User: The target is a bacterial nucleic acid binding protein.

Target sequence: MKPIIVADTSPLIALAKLRQLELLPAIFAAIHLPQKVLDEATCHLQRTDACLIRDFAHEHFTLHPDADNDFCVKLRQTLDEGEVQALHLAKKLACGVLMDELSGRRVAQSYLIPVVGVLGVLLKARQSGVIASLSPLIAKLQQEDYRLSASLIHKVLQTAGETA

Starting minibinder: DEDDDEDDDVEAFMRAMRKAFGDDEDWIPIMVLQDLDDVSEEDDRVRRGFSEAKDPREIVKLLFKLNRPFFRRLRRALRRR

Computed backbone of the complex, before any changes:
Amino acid sequence: MKPIIVADTSPLIALAKLRQLELLPAIFAAIHLPQKVLDEATCHLQRTDACLIRDFAHEHFTLHPDADNDFCVKLRQTLDEGEVQALHLAKKLACGVLMDELSGRRVAQSYLIPVVGVLGVLLKARQSGVIASLSPLIAKLQQEDYRLSASLIHKVLQTAGETA
Amino acid sequence: DEDDDEDDDVEAFMRAMRKAFGDDEDWIPIMVLQDLDDVSEEDDRVRRGFSEAKDPREIVKLLFKLNRPFFRRLRRALRRR
Repeated sequence: MKPIIVADTSPLIALAKLRQLELLPAIFAAIHLPQKVLDEATCHLQRTDACLIRDFAHEHFTLHPDADNDFCVKLRQTLDEGEVQALHLAKKLACGVLMDELSGRRVAQSYLIPVVGVLGVLLKARQSGVIASLSPLIAKLQQEDYRLSASLIHKVLQTAGETA
Repeated sequence: DEDDDEDDDVEAFMRAMRKAFGDDEDWIPIMVLQDLDDVSEEDDRVRRGFSEAKDPREIVKLLFKLNRPFFRRLRRALRRR
């Protein structure tokens, strides 16, 4: 049974740059976005990734209005608005969040919100047979200047059995 | 008694995982991979603990032990108006 997930902005952009947005419905039963996250991901429609996200969201994402409550006010002290809205929605739906930024991941964990990053999604897709190999996708993320540490990349490739 | 608090947090996180991801426990090691990397720059002992742990519960235990000072600092900051 596939889980549901709330997505934050930068993992969506990373997957769009990889042309791998279709991994999300292959792994997750539903993908939820706050309006703020969609706005951030599509604010520069001259970019191919923003157009891909806009078109994909129309068919595959469930959009939610942004909230402004005491929980959100607390989170704004440490997080940007997209992350605030994503964590609020994940808490409301009792589901995980797709988020890579360290402060956001730590806050999610402190509220017992399960968190996964882009490399985790790629690894799950590889283990599930949805994709055949991680190596070319990781190389493309590095070409797109997505911030991934060399040690994390090595660990993920080792876990997938794709090391040299 | 700190161990008791961590055990309660671990059990609560495992329940949250079951609610969010069902019985697919393969998600647990996937989710902690990035947290392991953040630690490995500072503490080889904890990193070795993750690589030796086979039980998903032990993996989550190590995550909470690693992040405990951060959680305390964050909770103090969040209590401010």

Expert: Every structure and outcome here reflects a computer prediction of the interface, with nothing measured in a lab.

User: What does W27G/F71R do? Binder W27 rests against target P3, I27, F28, V116 and K124, and F71 against target Q109 and S110.

Expert: It is predicted to be damaging. Neither new residue keeps a steady contact, and the binder shifts. Glycine probably leaves a hydrophobic patch uncovered, though F71R may contribute.

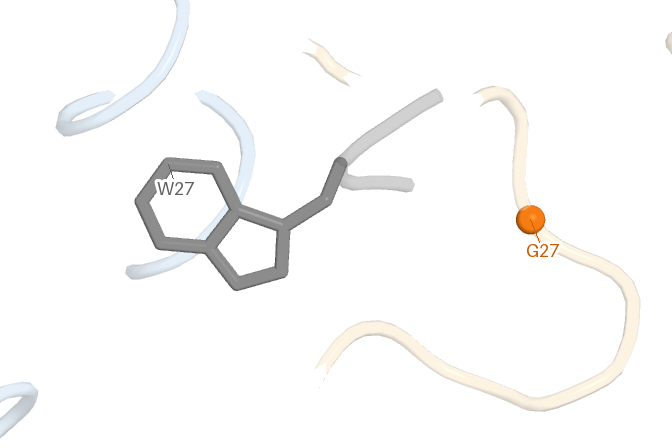
W27G, with no target residue near enough to draw; close-ups show old side chains gray, new ones orange and target residues blue. The close-ups each come from a single predicted structure, whose polar contacts are dashed; the text goes by what most predictions agree on, which may be fewer bonds.

User: And D38E/R75S? D38 forms a salt bridge with target R105, while R75 has no stable contact.

Expert: The outcome is essentially unchanged, so the template stays. E38 trades the bridge for contact with target L102, and S75 stays free. That bridge seems dispensable.

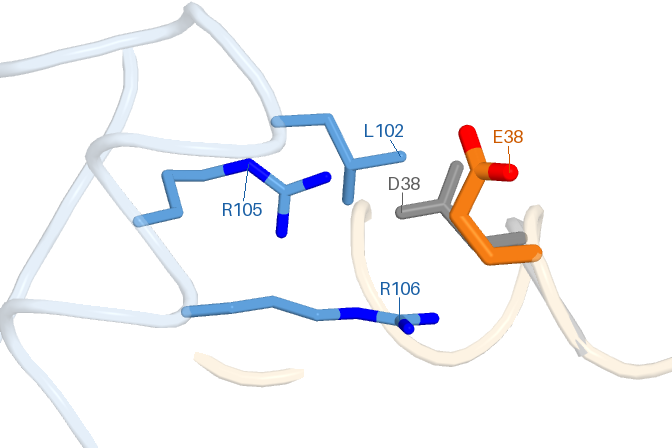
D38E with target L102, R105 and R106.

User: In D37L/L63H, the aspartate hydrogen-bonds to target S149, S151 and the L152 backbone; the leucine grazes target Q109.

Expert: This variant is predicted to be tolerated, but is not kept. L37 lies against target S151 and L152, and H63 still grazes Q109. Nonpolar contact may offset the lost hydrogen bonds.

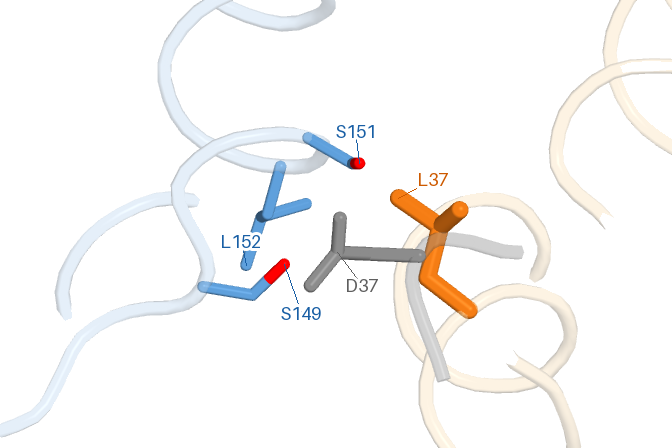
D37L with target S149, S151 and L152.

User: What about F70H/F71H? F70 leans on target R106, and F71 on target Q109 and S110.

Expert: It makes no real difference in silico, leaving the template unchanged. H70 retains the R106 contact while H71 only brushes the target. Smaller, more polar rings apparently suffice here.

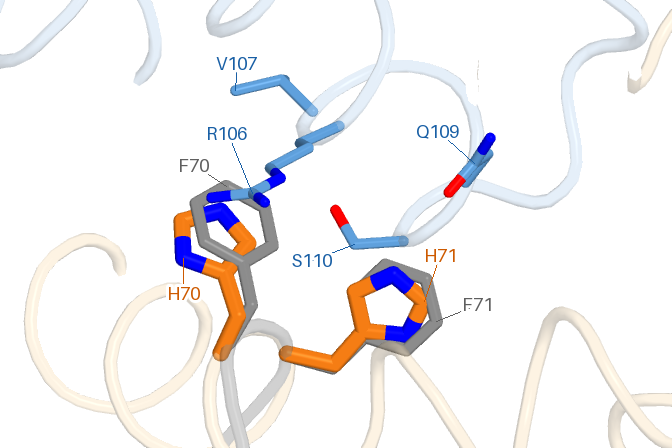
F70H/F71H with target R106, V107, Q109 and S110.

User: W27M/D35M replaces the tryptophan on the hydrophobic patch and an aspartate that bridges to target R105 and hydrogen-bonds to Q109.

Expert: It is expected to hurt. The binder shifts, M27 holds only target V116 and K124, and M35 scarcely reaches Q109. Reduced coverage, lost charge pairing or both could be responsible.

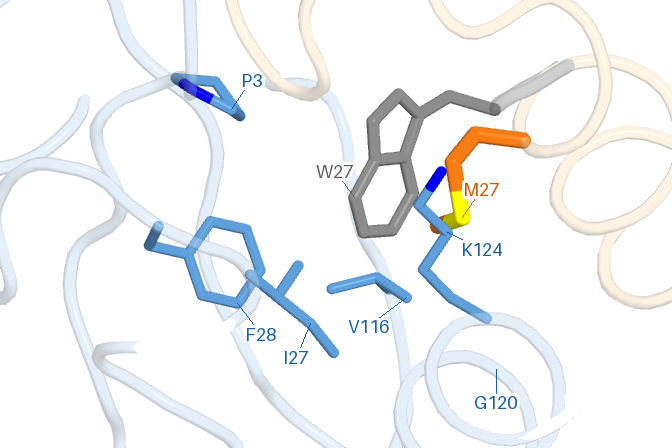
W27M with target P3, I27, F28, V116, G120 and K124.

User: How does A12R/D35S fare? A12 skims target L112, and D35 engages target R105 and Q109.

Expert: It underperforms in silico. R12 settles against L112, and S35 keeps the Q109 hydrogen bond but loses the salt bridge. A neutral residue may be inadequate beside R105, though A12R could also matter.

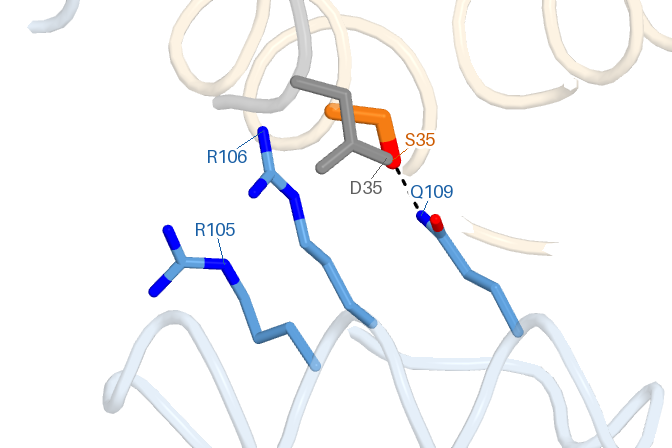
D35S with target R105, R106 and Q109.

User: Next is D37H/L74F. D37 hydrogen-bonds around target S149, S151 and L152, and L74 touches target V107.

Expert: This pair is predicted to be advantageous and becomes the template. H37 hydrogen-bonds to target S151 and lies against L152 and K155, while F74 reaches target Y111 as well as V107. Both rings plausibly cover more surface, but their contributions cannot be separated.

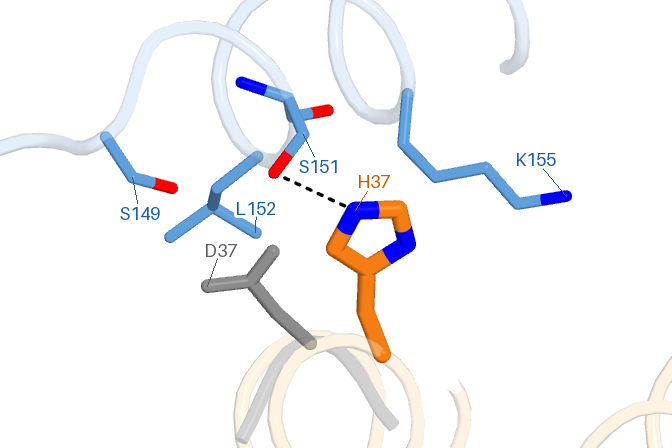
D37H with target S149, S151, L152 and K155.

User: And M31S/D35Q? M31 sits on target P114, V115 and V116, and D35 pairs with target R105 and Q109.

Expert: The variant underperforms badly in silico. S31 hydrogen-bonds to the target V115 backbone, and Q35 only grazes Q109 and V115. Binder D38 picks up a bridge to R105, apparently without making up for the lost packing or the charge at 35.

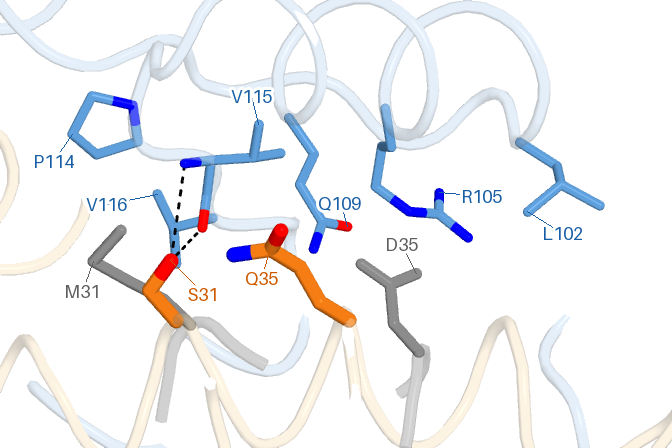
M31S/D35Q with target L102, R105, Q109 and P114 through V116.

User: W27M/P56L changes the tryptophan spanning target P3, I27, F28, V116 and K124, plus a proline with no steady contact.

Expert: It is expected to hurt. M27 retains only K124, and L56 stays off the target. Methionine probably cannot cover what the broad ring does, although losing proline might affect the binder's fold.

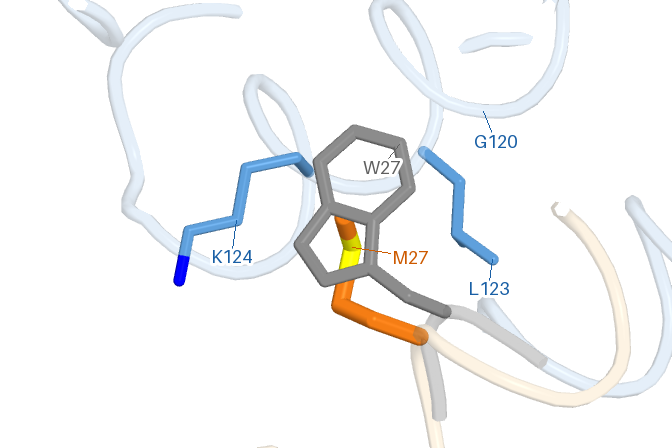
W27M with target G120, L123 and K124.

User: What happens with G22R/E42S, where neither original residue has a lasting target contact?

Expert: It outperforms in silico and is the new template. From its loop, R22 reaches target M1 and P3 and hydrogen-bonds to the K2 backbone, while S42 remains free. The binder shifts, bringing its Q34 against target V115 through G117. The added grip on the target's N-terminus is a plausible cause, though not isolated.

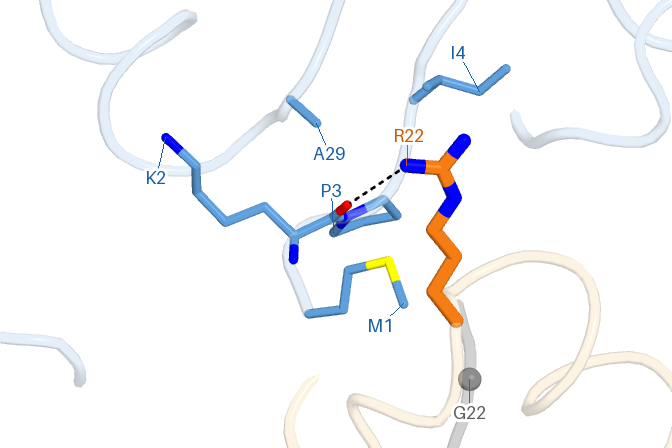
G22R with target M1, K2, P3, I4 and A29.

User: In D26E/M31S, D26 just brushes target K124, and M31 now rests on target P114.

Expert: These substitutions are expected to help, and both enter the template. E26 forms a salt bridge with K124, presumably thanks to its extra length, while S31 skims target V115 and V116. Since M31S also appears in the poor M31S/D35Q variant, D35Q looks the likelier culprit there, though the templates differ.

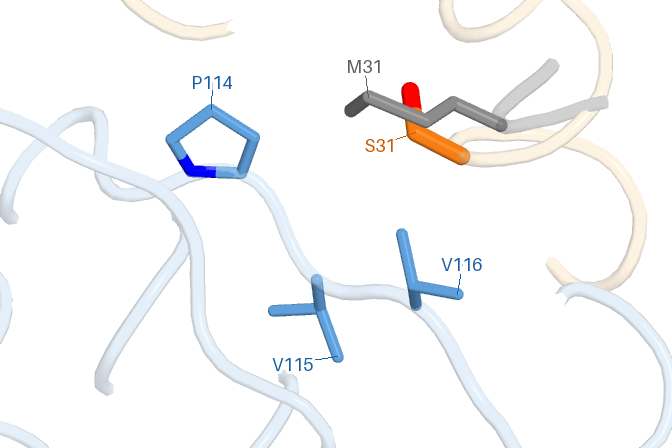
M31S with target P114, V115 and V116.

User: And M17V/D35Q? M17 covers target L112 and P114, and D35 still engages target R105 and Q109.

Expert: It is predicted to be severely damaging. V17 keeps only P114, and Q35 hydrogen-bonds to Q109 without bridging to R105. Every neutral replacement of D35 has accompanied a decline, suggesting its charge matters, but the shorter valine may add to the loss.

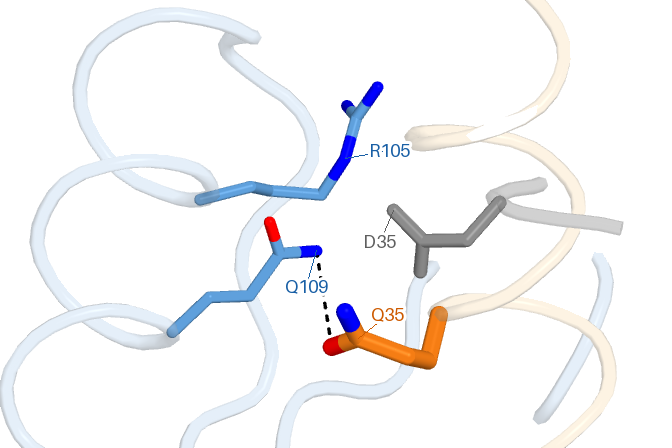
D35Q with target R105 and Q109.

User: E26D/F70Q alters the glutamate paired with target K124 and the phenylalanine now on target Q109.

Expert: This is expected to hurt greatly. No reliable binding arrangement emerges, so contacts cannot explain it. Earlier templates accommodate D26, which casts some suspicion on F70Q or the combination.

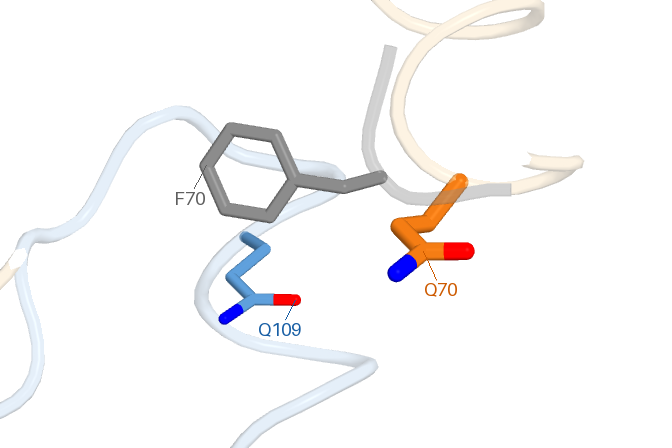
F70Q with target Q109, overlaid on the template's pose.

User: What about L33V/F70L? L33 lightly touches target L123, L152 and V156, and F70 lies on target Q109.

Expert: It underperforms in silico. V33 grazes target L152 and K155, and L70 keeps Q109, but binder A77 and R80 lose packing around target S110 and Y111. A ring at 70 may help seat that helix, consistent with histidine being tolerated, though L33V clouds the comparison.

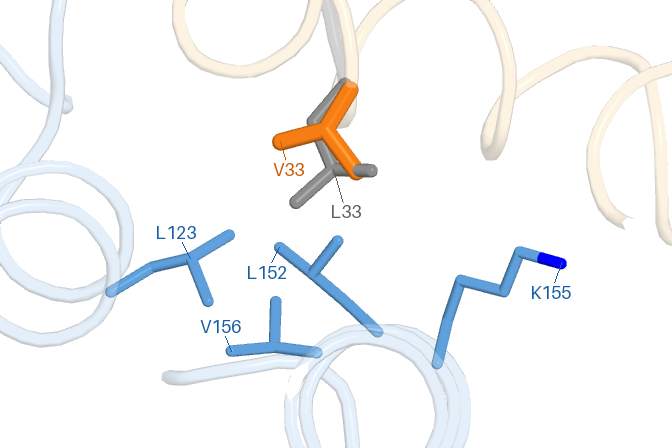
L33V with target L123, L152, K155 and V156.

User: Then F21Q/F74Y: F21 nestles against target P3, P114 and V116, and F74 against target L112.

Expert: The change is predicted to be highly damaging. The binder docks differently, with Q21 hydrogen-bonding to target R106 and Y74 to the target L112 and I113 backbone. Losing a hydrophobic anchor at 21 could explain this, as could the added hydroxyl at 74.

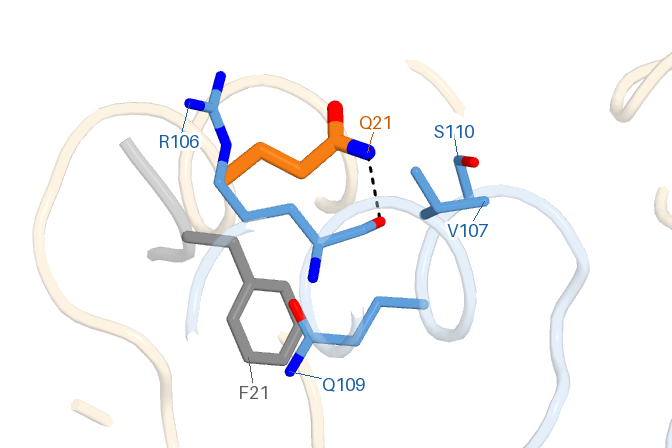
F21Q with target R106, V107, Q109 and S110.

User: And R22L/H37N? R22 holds target M1, P3 and the K2 backbone; H37 contacts target S151 and L152.

Expert: It is expected to hurt. L22 still touches the N-terminus but loses the hydrogen bond, and the binder shifts. N37 preserves histidine's contacts, so R22L seems the more likely cause.

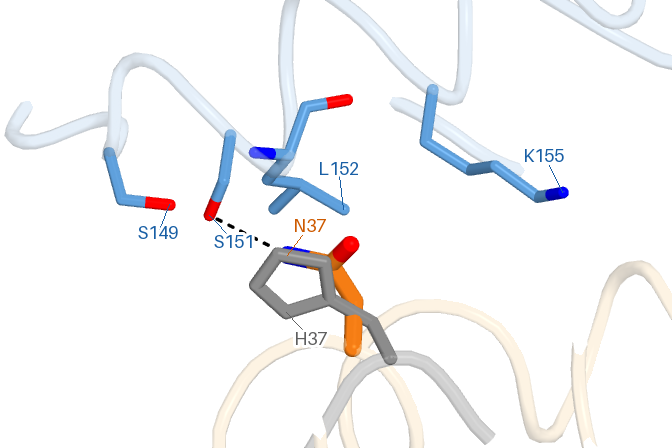
H37N with target S149, S151, L152 and K155.

User: M17Y/L33W replaces the methionine on target L112 and P114 and the leucine skimming target L123, L152 and V156.

Expert: It underperforms by a wide margin in silico. Y17 gives up L112 and hydrogen-bonds to the target V115 backbone, while W33 meets target L123, K155 and T159. Binder W27 loses target P3 and H37 loses L152, so the added bulk may unsettle neighboring contacts.

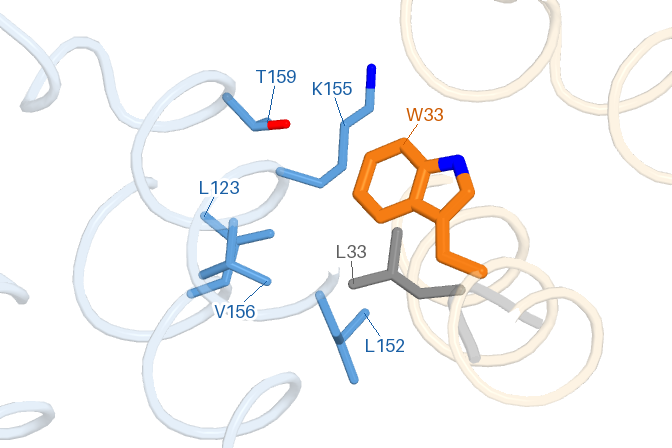
L33W with target L123, L152, K155, V156 and T159.

User: How about E26Q/I30H? E26 bridges to target K124, and I30 fits against target G120, L123 and K124.

Expert: It is predicted to be very damaging, and the binder finds no dependable placement. Removing the charge or putting a polar ring into a snug nonpolar site could be responsible, but there are no contacts to judge by.

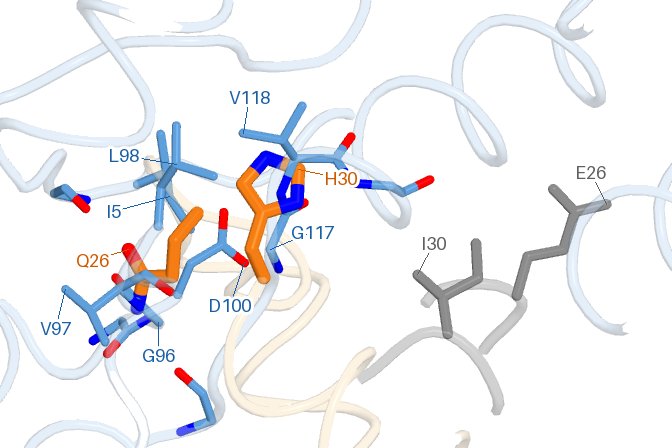
E26Q/I30H overlaid on the template's pose, with target residues including I5, V6, C95 through L98, and P114.

User: Which design comes out best?

Expert: The template carrying G22R/D26E/M31S/D37H/E42S/L74F far outperforms the start in silico, with a confidently predicted interface.

Final sequence: DEDDDEDDDVEAFMRAMRKAFRDDEEWIPISVLQDLHDVSESDDRVRRGFSEAKDPREIVKLLFKLNRPFFRRFRRALRRR

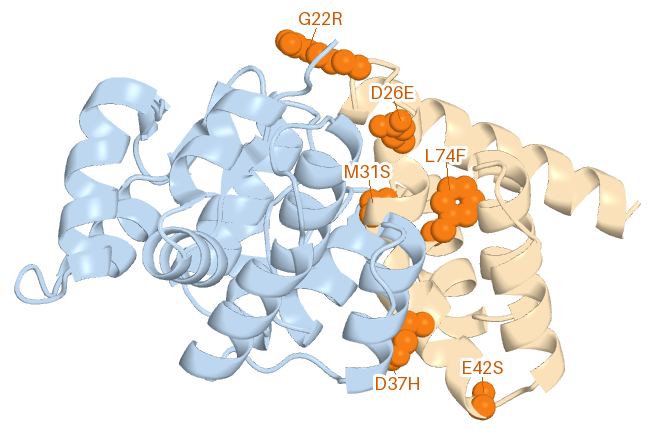
The final complex, with the target pale blue, the binder pale orange and substituted side chains as orange spheres.

User: What does this target want from a binder?

Expert: The predictions favor a hydrophobic center, with binder M17, F21, W27 and I30 covering the target surface around P3, F28, L112, P114, V116 and L123. Around it they favor acidic side chains facing basic ones: binder D35 at target R105, and D24 and E26 at target K124.

At the edges, they favor binder R22 reaching the target's N-terminal backbone, H37 against target S151 and L152, and rings at binder 70 and 74 near target Q109 and L112. Binder positions 31, 38 and 75 appear more forgiving.

They disfavor shrinking W27, neutralizing D35, making F21 or I30 polar, and resizing M17 or L33. Because every variant pairs substitutions, each single-position preference remains an inference.